Designing an antibody Fv against a Bacillus DNA-packaging protein

The most distinctive residue at this site is an aspartate on a helix of the target, a DNA-packaging protein from Bacillus. In the starting antibody Fv, one heavy-chain loop meets it with an arginine, a lysine and a backbone hydrogen bond. All structures and binding changes here are computed, with nothing measured in the lab.

Target sequence: MKISLDEAKQYLRIDGSEDDDILTSFIVAAEEYLKDAGVTNTQAERYKIAVMILVTEWYENRGVSRVSDKASYSLQSLILQLR

Starting Fv: VH: EVQLVQSGAEVKKPGESLKISCKGSGYDFSNSLLGWVRQMPGKGLEWMGIIAIFIDVARYSPSFQGQVTISADKSITTAYLQWSSLKASDTAMYYCARYKFSGGDLRIYWGQGTLVTVSS VL: DIVMTQTPLSSPVTLGQPASISCRSSQSLLDSSGNNRLSWLQQRPGQPPRLLIYKASTRASGVPDRFSGSGAGTDFTLKISRVEAEDVGVYYCMQSLYLPFTFGGGTKVEIK

Predicted starting complex, target first:
């Protein structure tokens, strides 16, 4: 399953468009991260959640490619479910 | 003014490597999205892939996954498309394109093209 | 991947007469904000592509008003009300809703 820019903005409650390029960049990166982590079930709603965890972390921490401890636990659980 | 200037035409033999470039100016290159498009002689446009330059992550169309590498060097505002081993079927015009998203709007800025000819 | 299908492949047109190009997508291009993520590109002979229309119906800057786009969801049309010599070239639809972005096969417009 692919995630659109508009879906990400709804999840993050972003009304403006000044960050649309960087948000699209984070979607590109999140989907590649999950693919590299072995995710194969991209049609599940949980896949969208996993993408959004990554996009949220990177959006809030621009310039830093790490995931908080809380987000890491949620993400690992989702990855195992989506393999 | 947004400009994308591509490297010059290439004539290569099968099996050789190649790296062509696309230099961006007039915009924030580091936070941009840049893609590559192939056009074989007399054929239509084929979307090859896109690089999210800020994070240095590329994503490819399935037809091009593993066939080419897309990369960028932020310090010189330049993106690259490269082959490790060219085939005659890689003969084509290659365009770089910058995508600018703003709300429901999409702007696309195109480079002038780089002709790659691969023949014995 | 979203498959984009264009018809016709070639559209020979008498100068000053209209041209109509159809584009169909394998799934809806409507985003959740109500925007159709469909663009039309023009490629004149020997030139790179040029953006004509985005959001299905909005003309890009500098595009003459004889170009109009319409449609929604899966079915889209580009119309040229009165074809001029400078309109010769190949026209492509492109979707930008989901990666990978994809093009239609192109429609060649030429003066007969």
């Amino acid at each position: 399953m692919k995630i659109s820019l508009d879906e990400a903005k709804q999840y993050l409650r972003i009304d403006g468009s000044e960050d649309d390029d960087i948000l699209t960049s984070f979607i590109v990166a999140a989907e590649e991260y999950l693919k590299d982590a072995g995710v194969t079930n991209t049609q599940a709603e949980r896949y969208k959640i996993a993408v959004m965890i990554l996009v949220t972390e990177w959006y809030e921490n621009r310039g830093v490619s790490r995931v908080s401890d809380k987000a890491s636990y949620s993400l690992q659980s989702l990855i195992l479910q989506l393999r | 003014e947004v400009q994308l200037v591509q490297s010059g035409a290439e004539v290569k033999k099968p099996g050789e490597s190649l790296k062509i470039s696309c230099k961006g100016s007039g915009y924030d290159f580091s936070n941009s999205l840049l893609g590559w498009v192939r056009q074989m002689p007399g054929k239509g446009l084929e979307w090859m892939g896109i690089i999210a330059i800020f994070i240095d992550v590329a994503r490819y169309s399935p037809s091009f996954q593993g066939q080419v590498t897309i990369s960028a060097d932020k310090s010189i505002t330049t993106a690259y498309l490269q082959w490790s081993s060219l085939k005659a079927s890689d003969t084509a015009m290659y365009y770089c394109a910058r995508y600018k998203f703003s709300g429901g709007d999409l702007r696309i800025y195109w480079g002038q093209g780089t002709l790659v000819t691969v023949s014995s | 991947d979203i498959v984009m299908t264009q018809t016709p492949l070639s559209s020979p047109v008498t100068l000053g007469q209209p041209a109509s190009i159809s584009c169909r997508s394998s799934q809806s291009l409507l985003d959740s904000s109500g925007n159709n993520r469909l663009s039309w590109l023009q490629q004149r002979p020997g030139q790179p592509p040029r953006l004509l229309i985005y959001k299905a119906s909005t003309r890009a800057s500098g595009v003459p008003d004889r170009f109009s786009g319409s449609g929604a969801g899966t079915d889209f049309t580009l119309k040229i009300s009165r074809v001029e010599a400078e309109d010769v070239g190949v026209y492509y639809c492109m979707q930008s809703l989901y990666l990978p972005f994809t093009f239609g096969g192109g429609t060649k417009v030429e003066i007969k």

Numbering runs sequentially along each chain, without an antibody numbering scheme. Each candidate is made from the reference, meaning the best design so far, and compared with it.

The first candidate is heavy-chain F101H, in CDR-H3. Phe101 rests against target Leu5 and Asp20, and its backbone hydrogen-bonds to that aspartate, Asp21. The prediction for F101H on the target: a probable wash. Histidine keeps these contacts and adds target Thr24, so a smaller, more polar ring apparently does the same job. The reference stays.

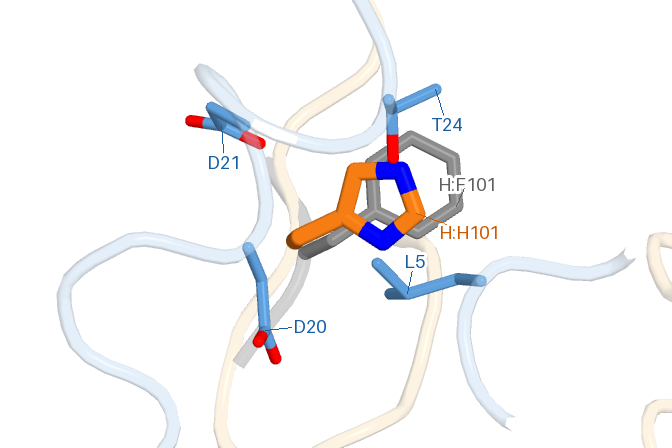
Heavy-chain F101H with target Leu5, Asp20, Asp21 and Thr24; the old side chain is gray, the new one orange and the target's residues blue. Each close-up shows one of several predicted models, with close polar atoms joined by dashes; some don't hold up in repeat predictions, and the text doesn't count them.

Heavy-chain L33F enlarges a CDR-H1 leucine that sits against target Asp21, Thr24 and Ser25. If the binder undergoes L33F, the complex is predicted to form far less readily. No reliable bound arrangement emerges, so I can only infer that a large, wholly nonpolar ring suits this polar patch poorly.

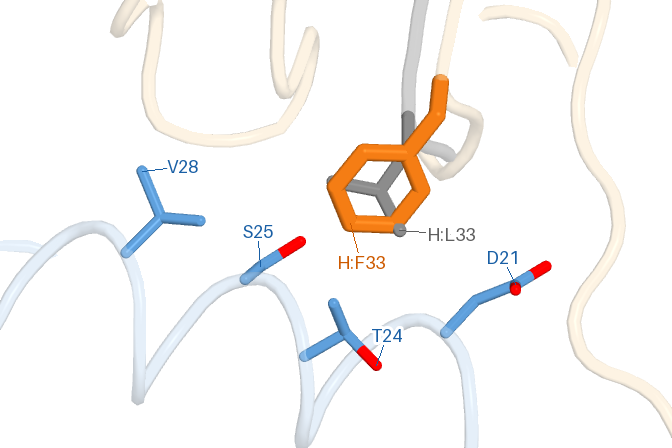
Heavy-chain L33F with target Asp21, Thr24, Ser25 and Val28.

Light-chain Y98L and L99G come together in CDR-L3. Tyr98 lies along target Lys2, Ile3 and Ser4, while Leu99 only grazes target Lys2 and Val28. The computed call on the pair: no real difference. Leu98 contacts target Met1, Lys2 and Ser4, and Gly99 makes a main-chain hydrogen bond with Met1. Along with a few shifts in heavy-chain contacts, this looks like an even trade, and neither mutation is kept.

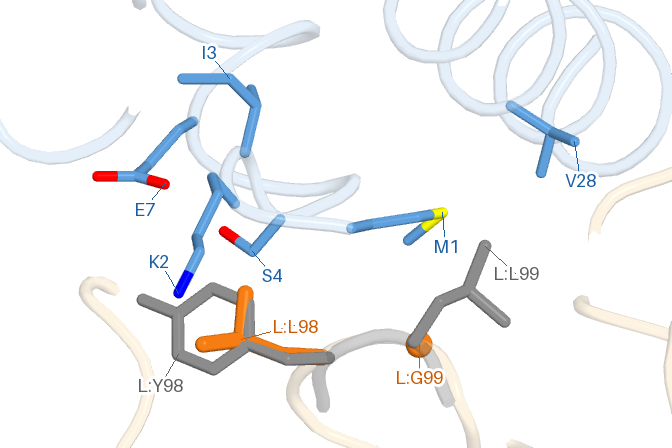
Light-chain Y98L and L99G with target Met1, Lys2, Ile3, Ser4 and Val28.

Heavy-chain Y99R replaces a CDR-H3 tyrosine that scarcely reaches target Asp21. What this variant is predicted to do to binding, relative to the reference, is reduce it sharply. There is no dependable structure, and the tyrosine's faint contact doesn't explain the loss. It may support the loop's shape, or the loop may not tolerate another positive charge between heavy-chain Arg98 and Lys100.

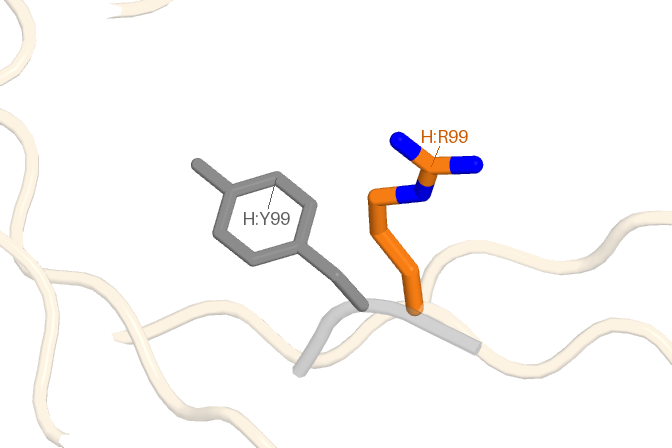
Heavy-chain Y99R laid onto the reference's pose, with no target residue close enough to draw.

Heavy-chain S102T adds a methyl group to a CDR-H3 serine that brushes target Ser17 and Asp20. The S102T variant is expected to bring no gain and no loss, and it is left behind. Threonine touches the same residues just as lightly, so the methyl probably finds little to do.

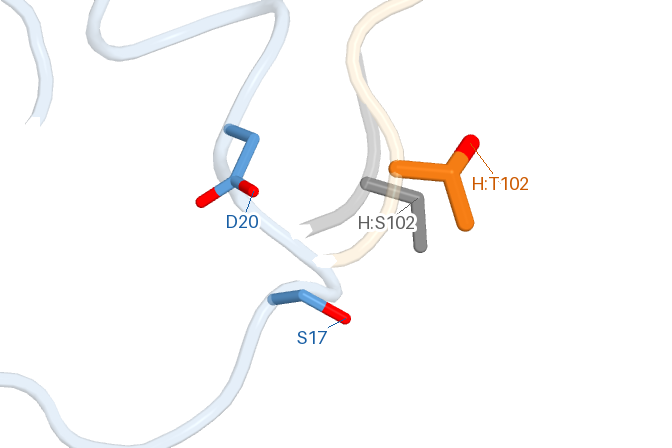
Heavy-chain S102T with target Ser17 and Asp20.

Light-chain Y98R changes the tyrosine lying along target Lys2, Ile3 and Ser4. Y98R on the target, as modelled: probable impairment. The complex can't be placed with confidence. Since leucine is tolerated here alongside L99G, the ring itself seems dispensable, and the likelier problem is a positive charge near target Lys2.

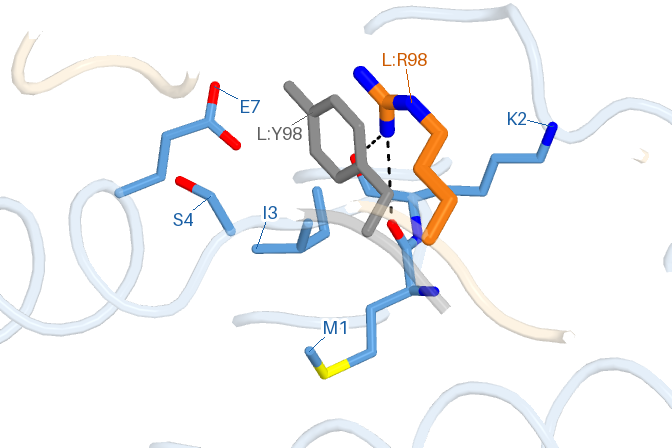
Light-chain Y98R with target Met1, Lys2, Ile3, Ser4 and Glu7.

Heavy-chain A52N alters a CDR-H2 alanine tucked against target Ser25 and Val28. With this mutation, the complex is expected to form much less readily, and its geometry becomes uncertain. An alanine facing a helix often marks a close approach, and there is probably no room for a larger, polar amide.

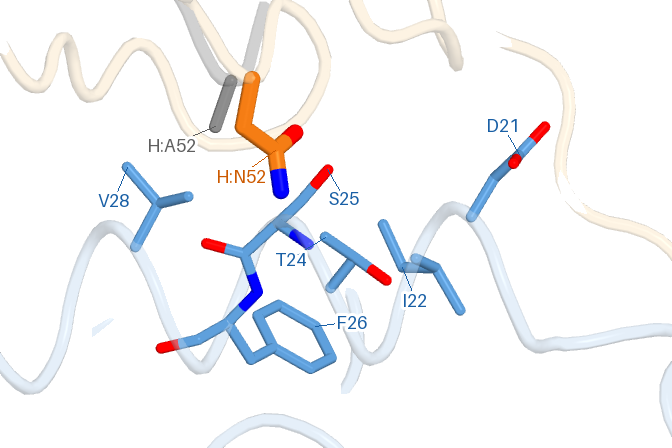
Heavy-chain A52N laid onto the reference's pose, with target residues including Thr24, Ser25, Phe26 and Val28.

Heavy-chain F101R replaces the ring that contacts target Leu5 and Asp20, at the position whose backbone bonds to Asp21. The computed call on F101R: far worse, with no trustworthy pose. The nearby aspartates might seem to invite arginine, but the tolerance for histidine suggests that this spot prefers a compact ring to a long, charged chain.

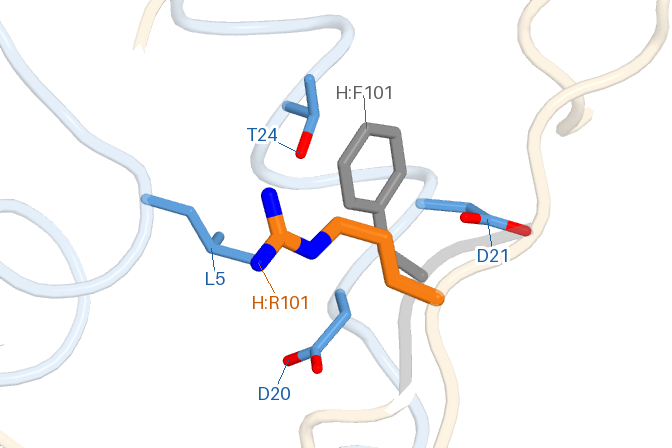
Heavy-chain F101R with target Leu5, Asp20, Asp21 and Thr24.

Heavy-chain I55M swaps a CDR-H2 isoleucine that touches target Phe26 and Ala29. What I55M does to predicted binding is improve it, and this candidate becomes the reference. Methionine keeps both contacts and also reaches target Ser25 and Trp58. Its longer, unbranched chain likely bends further into this largely hydrophobic patch, where sulfur can sit comfortably against aromatic rings.

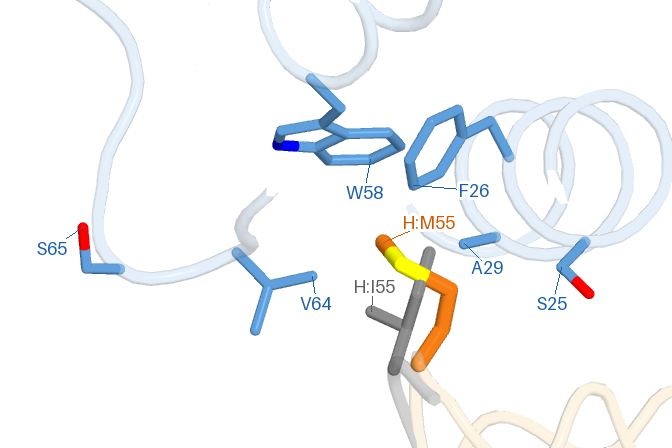
Heavy-chain I55M with target residues including Ser25, Phe26, Ala29 and Trp58.

Heavy-chain M55F comes with light-chain F101Y. The methionine contacts target Ser25, Phe26, Ala29 and Trp58, whereas the CDR-L3 phenylalanine has no consistent target partner. This variant is one to drop, as it is predicted to bind worse. Heavy-chain Phe55 keeps the methionine's partners and adds target Ser65, and light-chain Tyr101 grazes target Thr24. Heavy-chain Arg59 gains target Val28, but heavy-chain Val57 loses target Ala29. A rigid ring may displace CDR-H2, although either mutation could be responsible.

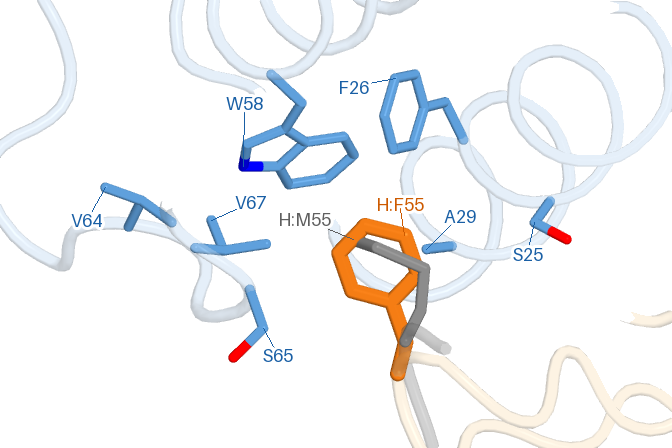
Heavy-chain M55F with target residues including Ser25, Phe26, Ala29, Trp58 and Ser65.

Heavy-chain L33N is paired with light-chain S32T. In the reference, the leucine leans on target Asp21 and Thr24, and the CDR-L1 serine hydrogen-bonds to target Asp6 and Gln10. The prediction for this pair on the target: probable improvement, so both enter the reference. Heavy-chain Asn33 still touches Thr24 and now hydrogen-bonds to target Ser25 and the Asp21 backbone. Light-chain Thr32 preserves the serine's bonds, and heavy-chain Ile50 gains contact with target Val28. Matching a polar patch with an amide is a plausible explanation, but neither mutation is tested alone.

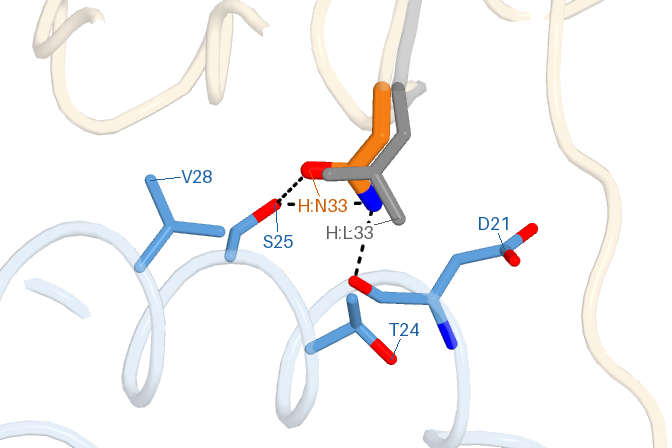
Heavy-chain L33N with target Asp21, Thr24, Ser25 and Val28.

Heavy-chain K100L arrives with light-chain T32S. The lysine forms a salt bridge with target Asp21, and the threonine bonds to target Asp6 and Gln10. If the binder undergoes both, the complex is predicted to form less readily. Heavy-chain Leu100 hardly reaches Asp21, and light-chain Ser32 retains only the Gln10 bond. Losing the charge pair probably matters, though its cost can't be separated from that of the lost Asp6 bonds.

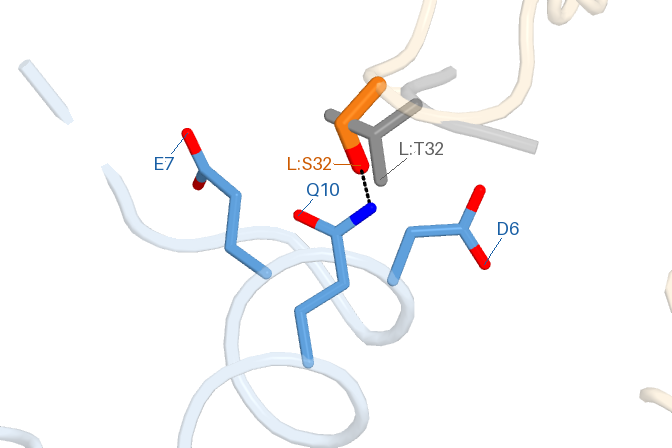
Light-chain T32S with target Asp6, Glu7 and Gln10.

Another candidate combines heavy-chain N33H and light-chain S33Y. The asparagine bonds to target Asp21 and Ser25 and touches Thr24, while the serine bonds to target Asp6. The computed call: about the same, so the reference stands. Heavy-chain His33 fits against the same patch and still hydrogen-bonds to Ser25, which may be why this ring is tolerated where phenylalanine is not. Light-chain Tyr33 simply rests on Asp6. Other contacts shift, including the loss of heavy-chain Arg98's bridge to Asp21, and they don't readily explain the even result.

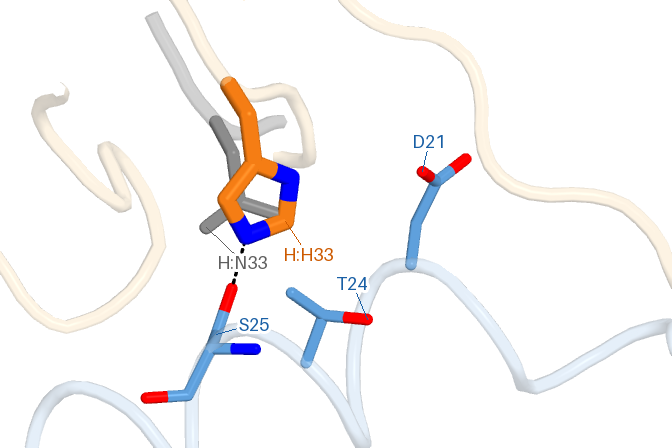
Heavy-chain N33H with target Asp21, Thr24 and Ser25.

Heavy-chain R59Y replaces a CDR-H2 arginine that lies against target Glu31 and forms a salt bridge with it. What R59Y is expected to do to binding is improve it, making this the new reference. Tyrosine spans target Glu31, Glu32 and Lys35, and the backbone of heavy-chain Tyr60 gains a hydrogen bond to Lys35. Heavy-chain Asn33 also settles against target Ser25. An exposed salt bridge is often worth little in water, and a ring across the carbon stems of these charged side chains may be worth more.

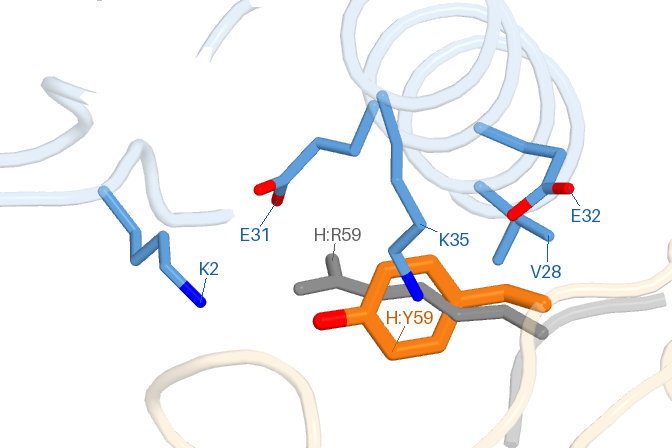
Heavy-chain R59Y with target Lys2, Val28, Glu31, Glu32 and Lys35.

Heavy-chain F101R now comes with light-chain D31K. The phenylalanine contacts target Leu5, Asp20 and Thr24, and the CDR-L1 aspartate sits against the like-charged target Asp6. This variant is a drop, predicted to bind far worse. Heavy-chain Arg101 keeps only Leu5 and the backbone bond to Asp21, and light-chain Lys31 merely skims Asp6. Light-chain Arg37 gains a bridge to Asp6, but light-chain Thr32 and Ser33 lose bonds to it, and heavy-chain Arg98 loses its bridge to Asp21. F101R does badly alone, so all we learn about D31K is that it doesn't rescue it.

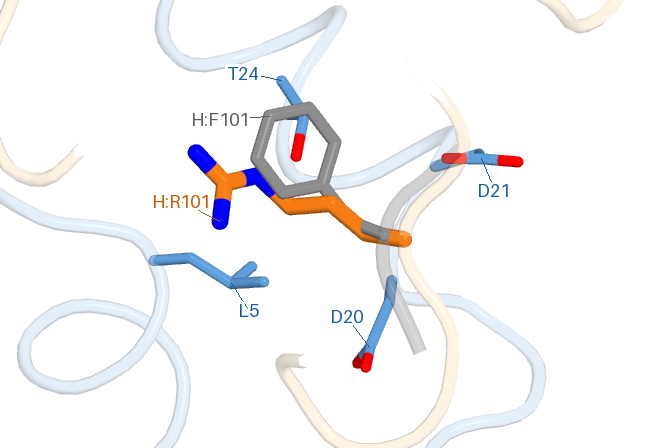
Heavy-chain F101R alongside target Leu5, Asp20, Asp21 and Thr24.

Heavy-chain I50L and S102G change a CDR-H2 isoleucine touching target Val28 and the serine at the edge of target Ser17 and Asp20. The pair on the target, as modelled: probable impairment, and a large one. Leu50 has no lasting target contact, while Gly102 stays peripheral. Heavy-chain Tyr59 comes away from target Glu31 and Glu32, and heavy-chain Asn33 loses its packing against target Ser25. Different branching may unsettle CDR-H2, or glycine may loosen CDR-H3; this candidate can't distinguish the two.

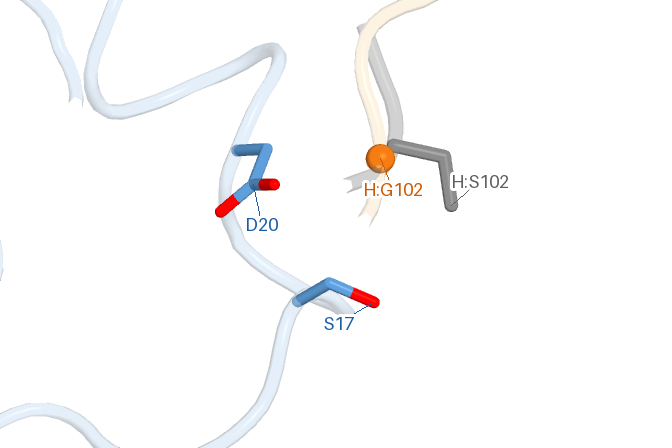
Heavy-chain S102G with target Ser17 and Asp20.

Light-chain T32I replaces the threonine that hydrogen-bonds to target Asp6 and Gln10. With T32I, the complex is predicted to form about as readily, and the mutation isn't kept. Isoleucine gives up those bonds and nestles against target Asp6, Glu7 and Gln10. Light-chain Ser33 trades its Asp6 backbone bond for packing, light-chain Asp31 bonds to target Ser4, and light-chain Arg37 bridges to Asp6. The gains appear to offset the losses.

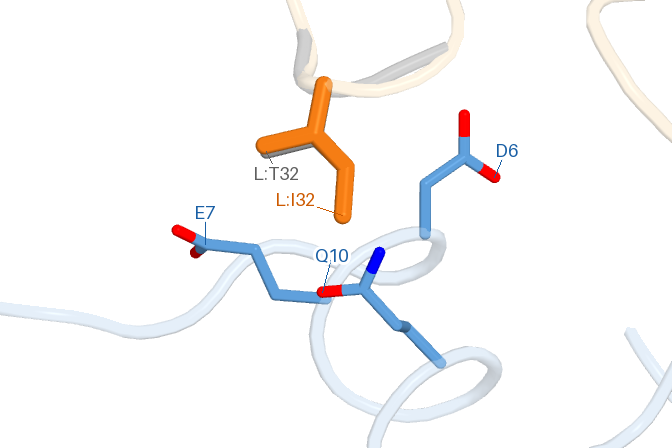
Light-chain T32I with target Asp6, Glu7 and Gln10.

The best design overall is the R59Y candidate, which carries heavy-chain L33N, I55M and R59Y plus light-chain S32T. It is predicted to bind far better than the starting Fv, and its interface is modelled with confidence.

Final Fv: VH: EVQLVQSGAEVKKPGESLKISCKGSGYDFSNSNLGWVRQMPGKGLEWMGIIAIFMDVAYYSPSFQGQVTISADKSITTAYLQWSSLKASDTAMYYCARYKFSGGDLRIYWGQGTLVTVSS VL: DIVMTQTPLSSPVTLGQPASISCRSSQSLLDTSGNNRLSWLQQRPGQPPRLLIYKASTRASGVPDRFSGSGAGTDFTLKISRVEAEDVGVYYCMQSLYLPFTFGGGTKVEIK

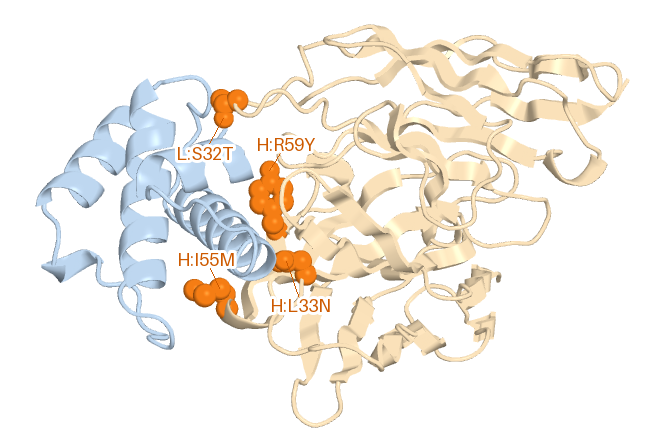
The whole final complex, with the target pale blue, the binder pale orange and the side chains that differ from the start as orange spheres.

So what does this target want? The predictions favor a heavy chain fitted closely along the helical surface from target Asp20 to Lys35. On the heavy chain, that means a hydrogen-bonding asparagine or histidine at 33, a small alanine at 52, a flexible methionine at 55 reaching target Trp58, and a tyrosine at 59 across target Glu31, Glu32 and Lys35. They also favor a ring at heavy-chain 101, with heavy-chain Arg98 and Lys100 left facing target Asp21. Heavy-chain Tyr99 and probably Ile50 are worth keeping too.

The light chain appears more forgiving, accepting threonine or isoleucine at 32 and an uncharged, bulky side chain at 98 against the target's N-terminus. The predictions argue against phenylalanine at heavy-chain 33, asparagine at heavy-chain 52, and arginine at heavy-chain 99 or 101 or light-chain 98. Acidic as this site is, every candidate that adds positive charge is predicted to bind worse, so check shape and hydrogen-bonding partners before reaching for another charge.